Sequence changes in a minibinder against a mycobacterial iron-sulfur protein

The target is a 2Fe-2S iron-sulfur cluster-binding protein from Mycobacterium sp.

Target sequence: MSRTVSVEPAGVVIELEPGENLLRAAQRCGYRWPTVCNGNAECGVCVAQVVSGFENCSEIASLERERIVALNKPVDGKARLACQLQIKGPITVHRRGVRLRAAADVDQTDA

Starting binder sequence: NEFEDLEYKIYKIKLKIDGKLVMDVEGYIEEIYREGDYIYIRLRYKTKYGEGEVEFDFKNFEFIRKDNIVIIKDKYKTLIFELIQ

A model of the two together, with the target as the first chain:
């Protein structure tokens, strides 16, 4: 089916293209996804929690796994780095701080 | 309270993972608390890529608070806060 990521709690929906990771897709669609390394997989800031659709997630490579461990997250497939995550079908993730960056940035109501 | 007066102050914030500097931003602590051998901390920060939010868990941590510097460290990572005056 479609490659969609539903992001809680904001209720954002992001469509990924084949081979595209979640961070790139979010940026392409005009969303601000928290990051400081802009996709280098070094900082772990882009981490999100997969809530459903685990079978649709790409396999986790050793570098991503090492960062998940450093973040003190379980290595159970639920914690994923958005800059490393591709999908083949719909998933839902939990990640605070994802929001539309366009004109709405000035009119922010979230923390 | 070991976390007294830490929230909502402006810091230079650095994160090292396995000894490598991976975050160097300006921001503040939005929430911090201890639960047993864990510290939970949530930050808001700014970079050239815009405003962001991140949370970290530290397990079996060291917590050092001296002068204008706060350090939270565990086996894998060190988070350093330097108060901006």
């Amino acid at each position: 089916m479609s490659r969609t990521v539903s992001v809680e709690p904001a209720g954002v929906v992001i469509e990924l293209e084949p081979g595209e990771n979640l961070l790139r897709a979010a940026q392409r669609c005009g969303y601000r996804w928290p990051t400081v390394c802009n996709g280098n997989a070094e900082c772990g800031v882009c981490v999100a929690q997969v809530v459903s659709g685990f079978e649709n997630c790409s396999e986790i490579a050793s570098l991503e796994r090492e960062r998940i461990v450093a973040l003190n997250k379980p290595v159970d497939g639920k914690a994923r780095l958005a800059c490393q995550l591709q999908i083949k079908g719909p998933i839902t993730v939990h990640r605070r701080g994802v929001r539309l960056r366009a004109a709405a940035d000035v009119d922010q109501t979230d923390a | 309270n070991e976390f007294e007066d830490l929230e909502y102050k402006i810091y230079k914030i650095k994160l090292k993972i396995d000894g490598k500097l991976v975050m160097d931003v300006e921001g503040y602590i939005e929430e911090i608390y201890r639960e047993g051998d864990y510290i939970y901390i949530r930050l808001r920060y700014k970079t050239k890529y815009g405003e962001g939010e991140v949370e970290f868990d530290f397990k079996n941590f060291e917590f050092i608070r001296k002068d204008n510097i706060v350090i939270i460290k565990d086996k894998y990572k060190t988070l350093i806060f330097e108060l901006i005056q």

All structures and binding outcomes described here are computed predictions, not measurements.

The first mutant changes the binder's glutamate 7 to tyrosine and valine 54 to asparagine, and ranks far lower than the starting sequence. Glu7 has no lasting target contact, whereas Val54 rests against the target's Val45. A polar amide may suit that nonpolar neighbor poorly, but the mutant has no reliably modelled complex to inspect. The starting sequence remains the working design, which only a higher-ranking mutant replaces.

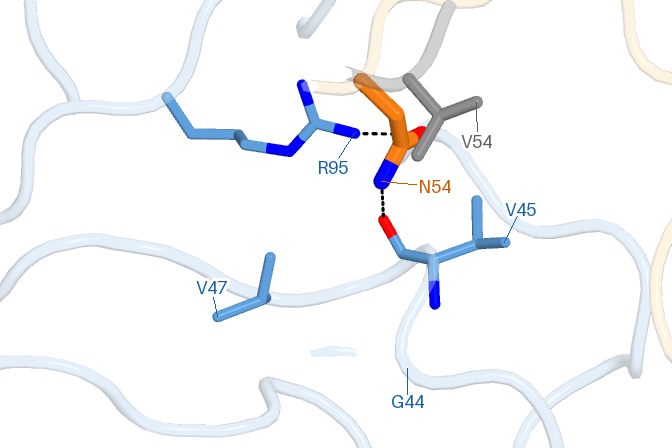
Valine 54 to asparagine near target Val45 and Arg95, with the old side chain gray, the new one orange and target residues blue. In every panel, a dashed line is a polar contact in that particular model; the discussion ignores those that don't recur across predictions.

Changing valine 22 to alanine and glutamate 51 to aspartate gives a lower rank. Val22, on strand 2, covers the target's Glu42 and Cys43, while alanine reaches only Cys43. Asp51 gives up a faint contact with target Arg32 and Arg99, and the salt bridges from binder Lys20 to target Glu42 and binder Asp57 to target Lys73 also disappear. Both side chains are shorter, and either could be responsible.

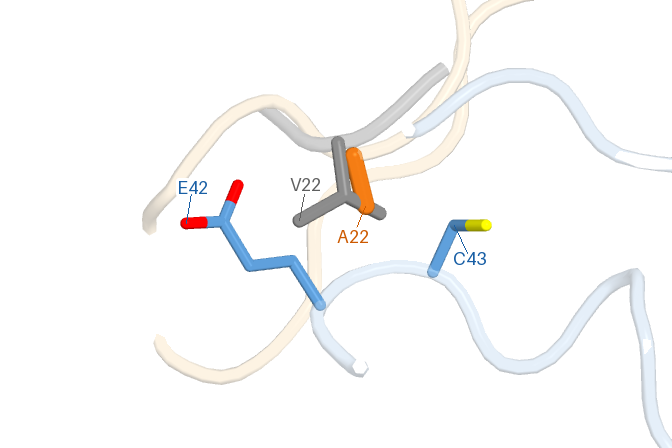
Valine 22 to alanine, with target Glu42 and Cys43.

With glutamate 53 to lysine and aspartate 57 to glutamate, the mutant ranks far lower and its placement is uncertain. Both original residues lie on strand 4 and form backbone hydrogen bonds to the target. Glu53 also pairs with target Arg96, and Asp57 with target Lys73. Putting a positive charge beside Arg96 is a plausible cause, though the changes are not separated.

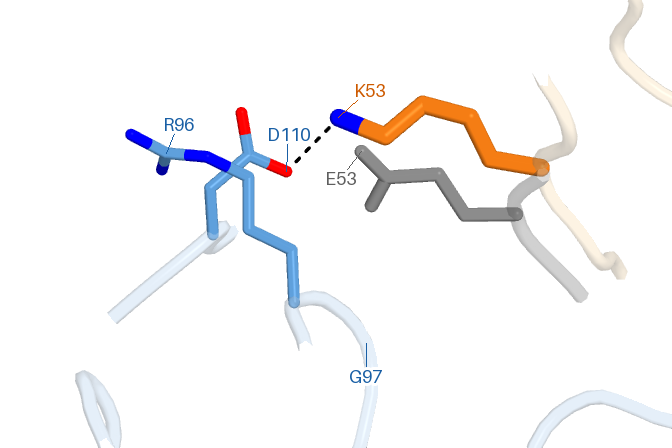
Glutamate 53 to lysine, with target Arg96, Gly97 and Asp110.

Valine 54 to proline, combined with leucine 79 to phenylalanine, ranks far lower and yields no dependable complex. Leu79 makes no persistent target contact. Proline lacks a backbone NH and fits poorly within a strand, so it may distort strand 4 as well as the contact with target Val45.

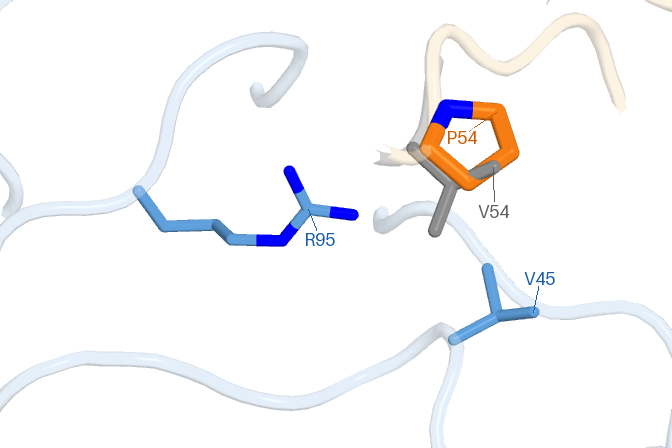
Valine 54 to proline, with target Val45 and Arg95.

The mutant carrying isoleucine 17 to tryptophan and tyrosine 45 to leucine ranks far lower, with its position unresolved. Ile17 grazes the target's Glu42, Cys43, Arg67 and Ala70, where tryptophan may be too bulky. Tyr45 lies against target Val36 and hydrogen-bonds to the backbone of target Thr35, and leucine offers neither its ring nor its hydroxyl.

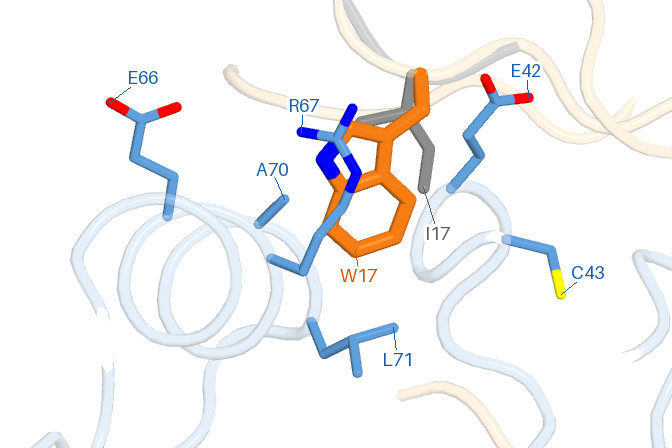
Isoleucine 17 to tryptophan, overlaid on the earlier pose, with target Glu42, Cys43, Arg67 and Ala70.

Isoleucine 17 to glutamate together with aspartate 74 to glycine also ranks far lower, without a trustworthy placement. Glutamate would bring a like charge near target Glu42, and glycine has no side chain to keep Asp74's hydrogen bond to target Asn72. Either could account for the drop.

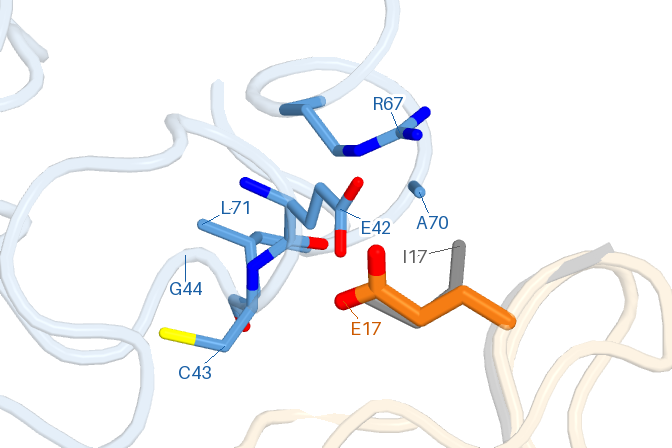
Isoleucine 17 to glutamate, overlaid on the earlier pose, with target Glu42, Cys43 and Arg67.

A far lower rank follows from glutamate 51 to tyrosine plus phenylalanine 58 to asparagine. The original residues only brush the target, Glu51 at Arg32 and Arg99 and Phe58 at Asn72. These slight contacts do not explain why the complex becomes uncertain, although losing phenylalanine might disturb the binder's own fold.

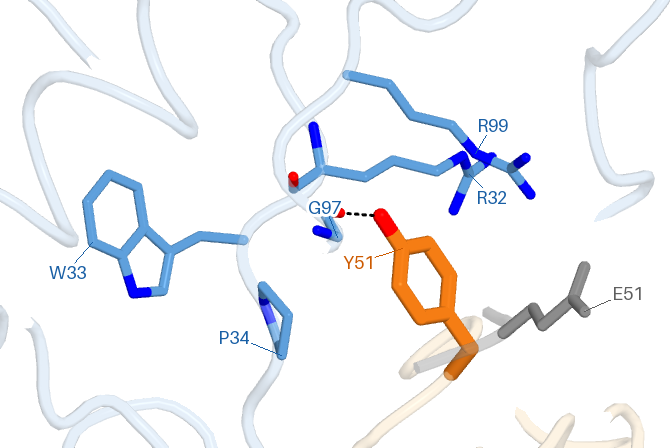
Glutamate 51 to tyrosine, with target Arg32, Pro34 and Arg99.

Glutamate 55 to threonine ranks level with the working design and is not kept. Neither side chain steadily touches the target. Elsewhere, binder Ile17 settles against target Arg67 and binder Glu53 gains a salt bridge to target Arg95, with no evident benefit.

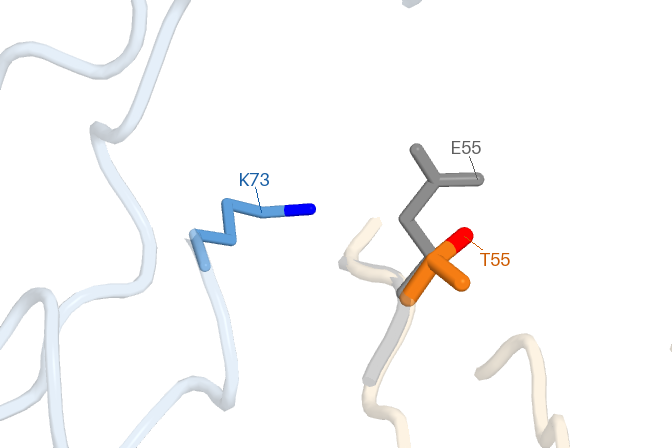
Glutamate 55 to threonine, with target Lys73.

On its own, methionine 23 to glutamine ranks far lower. Met23, on strand 2, lies against the target's Val36, and the mutant cannot be placed with confidence. Glutamine is similar in length but polar, which suggests that this position needs a hydrophobic side chain.

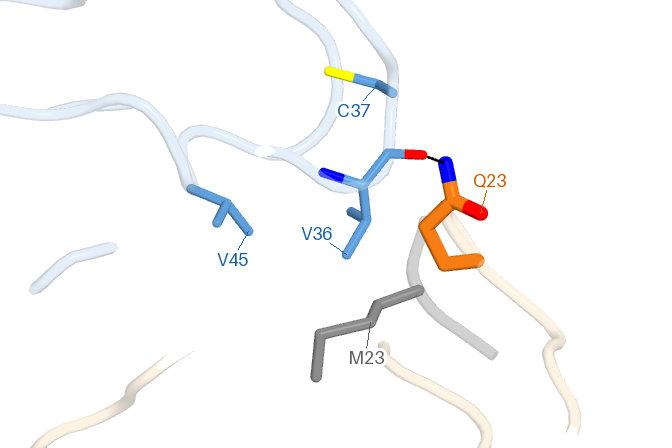
Methionine 23 to glutamine, with target Val36, Cys37 and Val45.

Lysine 77 to tyrosine, another single change, ranks far lower and leaves the binding mode undefined. Lys77, on strand 7, leans on Ala70 in a target helix and hydrogen-bonds to its backbone. A rigid ring probably cannot reproduce the fit of this flexible, amine-tipped chain.

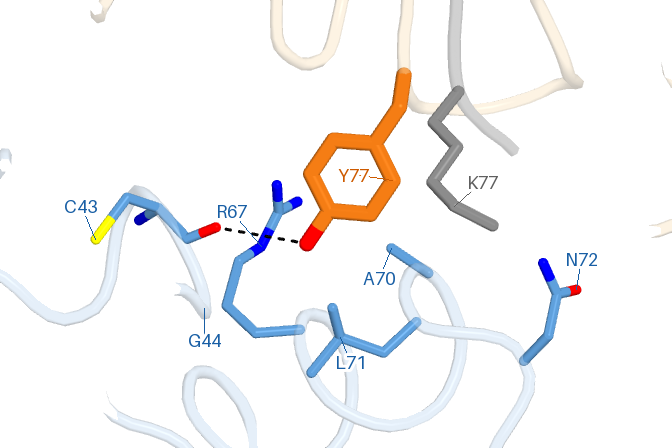
Lysine 77 to tyrosine, with target Arg67, Ala70 and Leu71.

Methionine 23 to isoleucine with arginine 44 to tyrosine leaves the rank about unchanged, so the working design stands. Ile23 keeps the contact with target Val36 and extends it to Cys43 and Val45, while position 44 stays clear of the target. Binder Ile17 and Val25 gain contacts with target Arg67 and Val36, respectively. Set beside the glutamine result, this supports a need for nonpolar character at position 23.

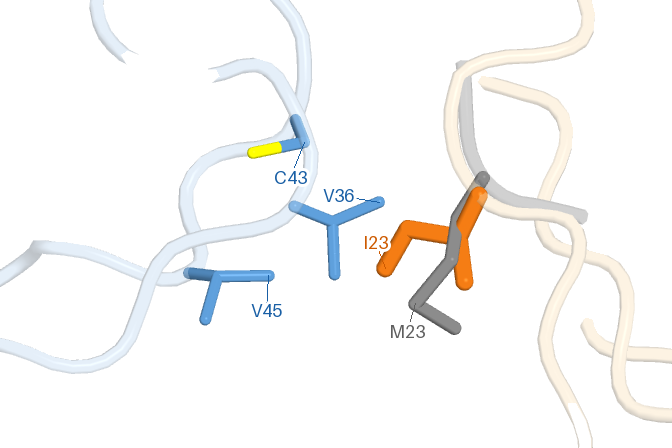
Methionine 23 to isoleucine, with target Val36, Cys43 and Val45.

When arginine 44 to isoleucine accompanies aspartate 74 to glutamine, the mutant ranks far lower and has no credible placement. Arg44 makes no stable target contact and has already been replaced without apparent harm. Suspicion therefore falls on position 74, where a longer, neutral side chain may miss the hydrogen bond to target Asn72.

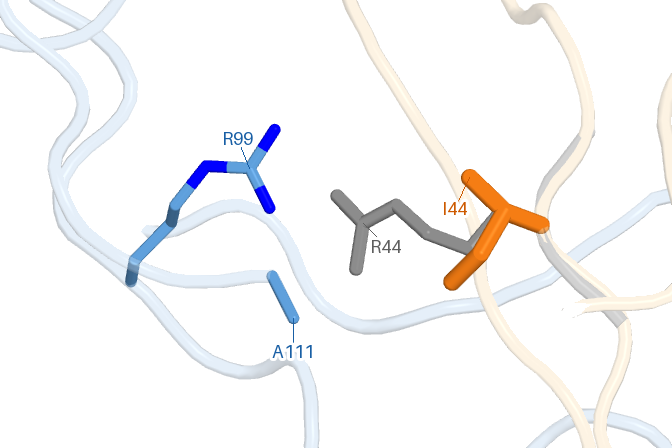
Arginine 44 to isoleucine, overlaid on the earlier pose, with target Arg99 and Ala111.

Aspartate 57 to glutamine ranks higher and becomes the working design. The binder keeps its backbone hydrogen bond to target Asn72 but loses the salt bridge to target Lys73. In exchange, the glutamine side chain lies along Asn72 and hydrogen-bonds to its backbone. An amide can donate a hydrogen bond where a carboxylate cannot, and this closer fit appears to outweigh the charge pair.

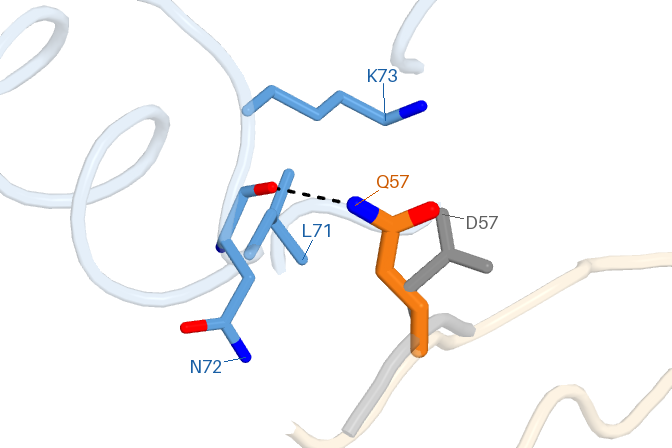
Aspartate 57 to glutamine, with target Leu71, Asn72 and Lys73.

Tyrosine 45 to tryptophan ranks about the same as the new working design and is set aside. Both rings cover the target's Val36 and Val45, but tryptophan loses the hydrogen bond to the backbone of target Thr35. That bond seems dispensable when a large aromatic surface remains.

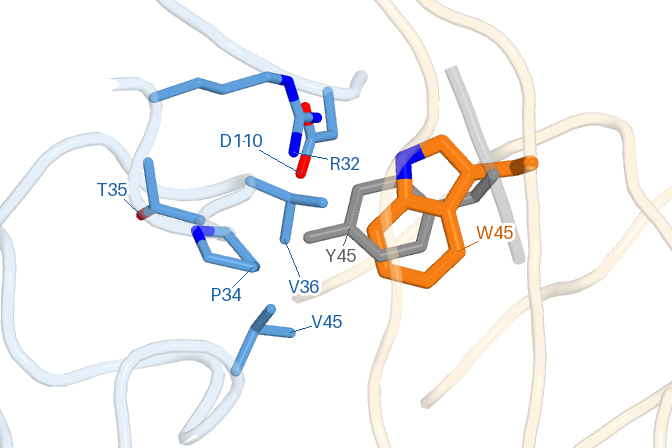
Tyrosine 45 to tryptophan, with target Thr35, Val36 and Val45.

The pairing of arginine 44 to glutamate and glycine 52 to aspartate ranks higher, and both changes are carried forward. Gly52 has no regular target contact, whereas Asp52 forms salt bridges with the target's Arg32 and Arg99 and sits against its Pro34. Binder Tyr49 now meets target Arg32, and binder Glu51 gains a backbone hydrogen bond to target Arg99, while binder Tyr45 loses target Thr35 and Val45. Asp52 is the likelier source of the gain, but Glu44, although out of contact, may help by making the binder more negative.

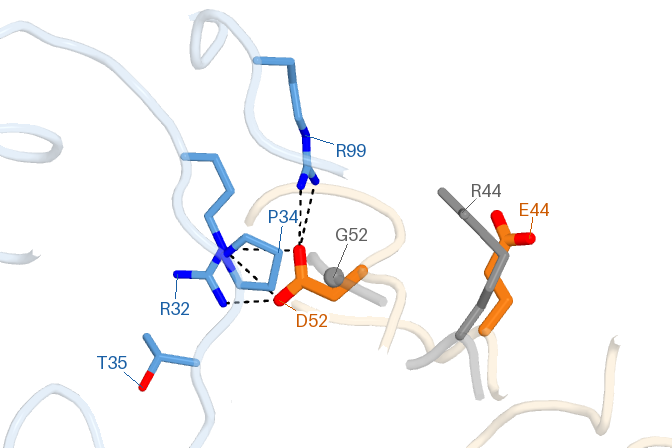
Glycine 52 to aspartate and arginine 44 to glutamate, with target Arg32, Pro34 and Arg99.

Arginine 42 to lysine with tyrosine 76 to glutamate ranks far lower, and the complex is no longer well defined. Lysine preserves the positive charge that Arg42 holds near target Arg96. The more drastic change is at Tyr76, a loop residue covering the target's Val69 and Ala70, where a carboxylate is probably a poor match for the nonpolar surface.

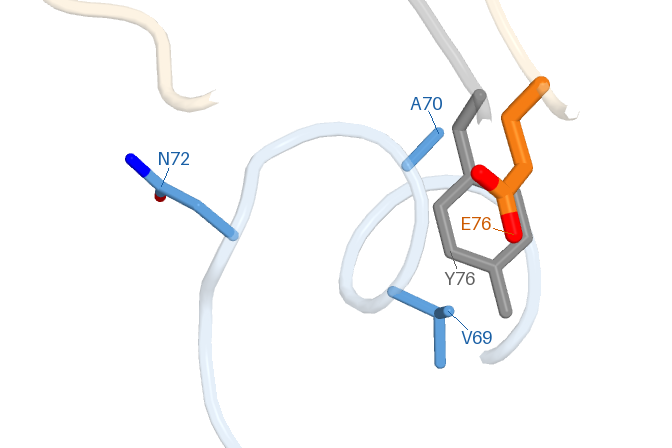
Tyrosine 76 to glutamate, with target Val69, Ala70 and Asn72.

The rank is far lower for lysine 20 to tyrosine with glutamine 57 to arginine, and no reliable arrangement emerges. Tyrosine cannot keep Lys20's salt bridge to target Glu42. Arginine replaces the amide fitted to target Asn72 and brings positive charge near target Lys73, so both changes could contribute.

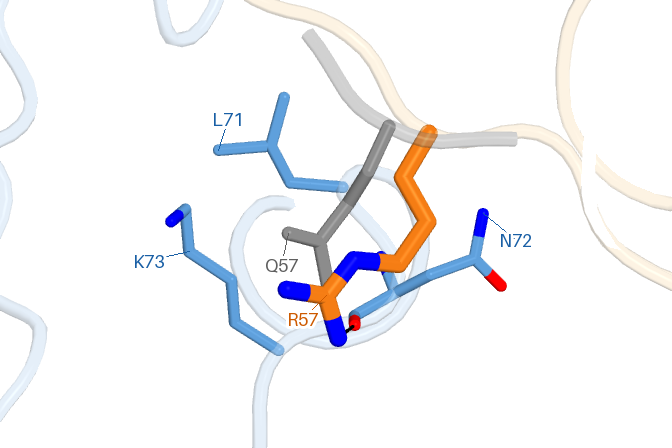
Glutamine 57 to arginine, with target Leu71, Asn72 and Lys73.

Glutamate 51 to arginine plus aspartate 74 to alanine ranks far lower, with an uncertain placement. Glu51 bonds through its backbone to target Arg99, which an arginine might repel. Alanine removes the hydrogen bond to target Asn72. Every replacement of Asp74 accompanies a large drop, though always alongside another change.

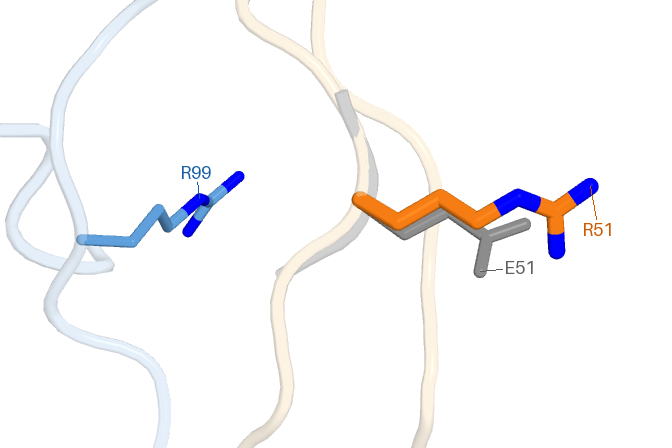
Glutamate 51 to arginine, overlaid on the earlier pose, with target Arg99.

Combining tyrosine 45 to tryptophan with valine 54 to threonine produces a mutant that ranks higher and becomes the working design. Tyr45 by now touches only target Val36, and tryptophan reaches target Val45 as well. Threonine, branched like valine but unlike asparagine or proline, retains the contact with target Val45, and binder Glu53 gains one with target Gly97. Tryptophan alone was neutral in an earlier background, so the gain could come from threonine, the restored contact or both.

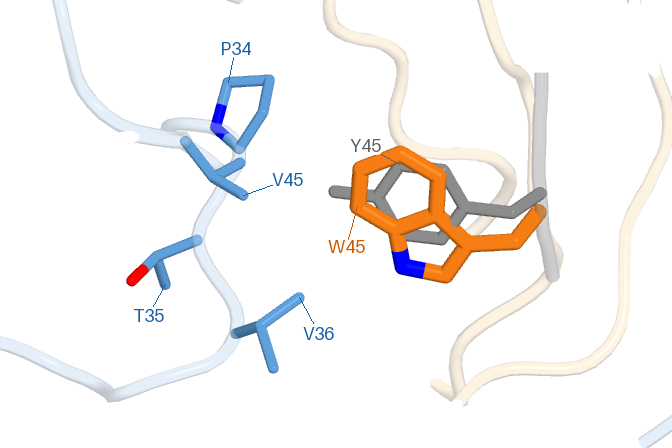
Tyrosine 45 to tryptophan, with target Pro34, Thr35, Val36 and Val45.

This design is the best overall, ranking far higher than the start with a confidently predicted interface. It carries Glu44, Trp45, Asp52, Thr54 and Gln57.

Final binder sequence: NEFEDLEYKIYKIKLKIDGKLVMDVEGYIEEIYREGDYIYIRLEWKTKYGEDETEFQFKNFEFIRKDNIVIIKDKYKTLIFELIQ

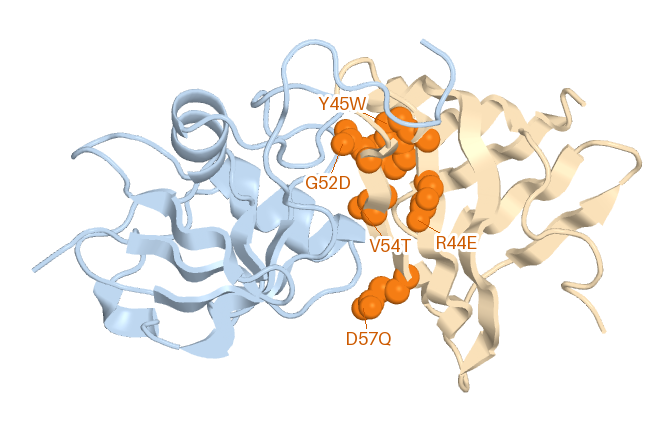
The final complex, with the target pale blue, the binder pale orange and the side chains that differ from the start as orange spheres.

The predictions favor an intact strand 4 whose backbone bonds to the target's Arg99, Arg95 and Asn72. Along it, they favor acidic residues at binder positions 52 and 53 facing target Arg32, Arg99 and Arg96, a small branched residue at 54, and glutamine at 57. The target's Val36, Cys43 and Val45 are best met by nonpolar side chains at binder positions 22 and 23 and a large aromatic ring at 45. Binder Phe56, Tyr76 and Lys77 cover the target helix from Val69 to Leu71, while binder Asp74 and Lys20 bond to target Asn72 and Glu42.

The clearest changes to avoid are glutamine at binder position 23 and tyrosine at 77, each predicted to be damaging alone. Paired changes also argue, less firmly, against positive charge at 51, 53 or 57, asparagine or proline at 54, tryptophan or glutamate at 17, an acid at 76, and the loss of Asp74.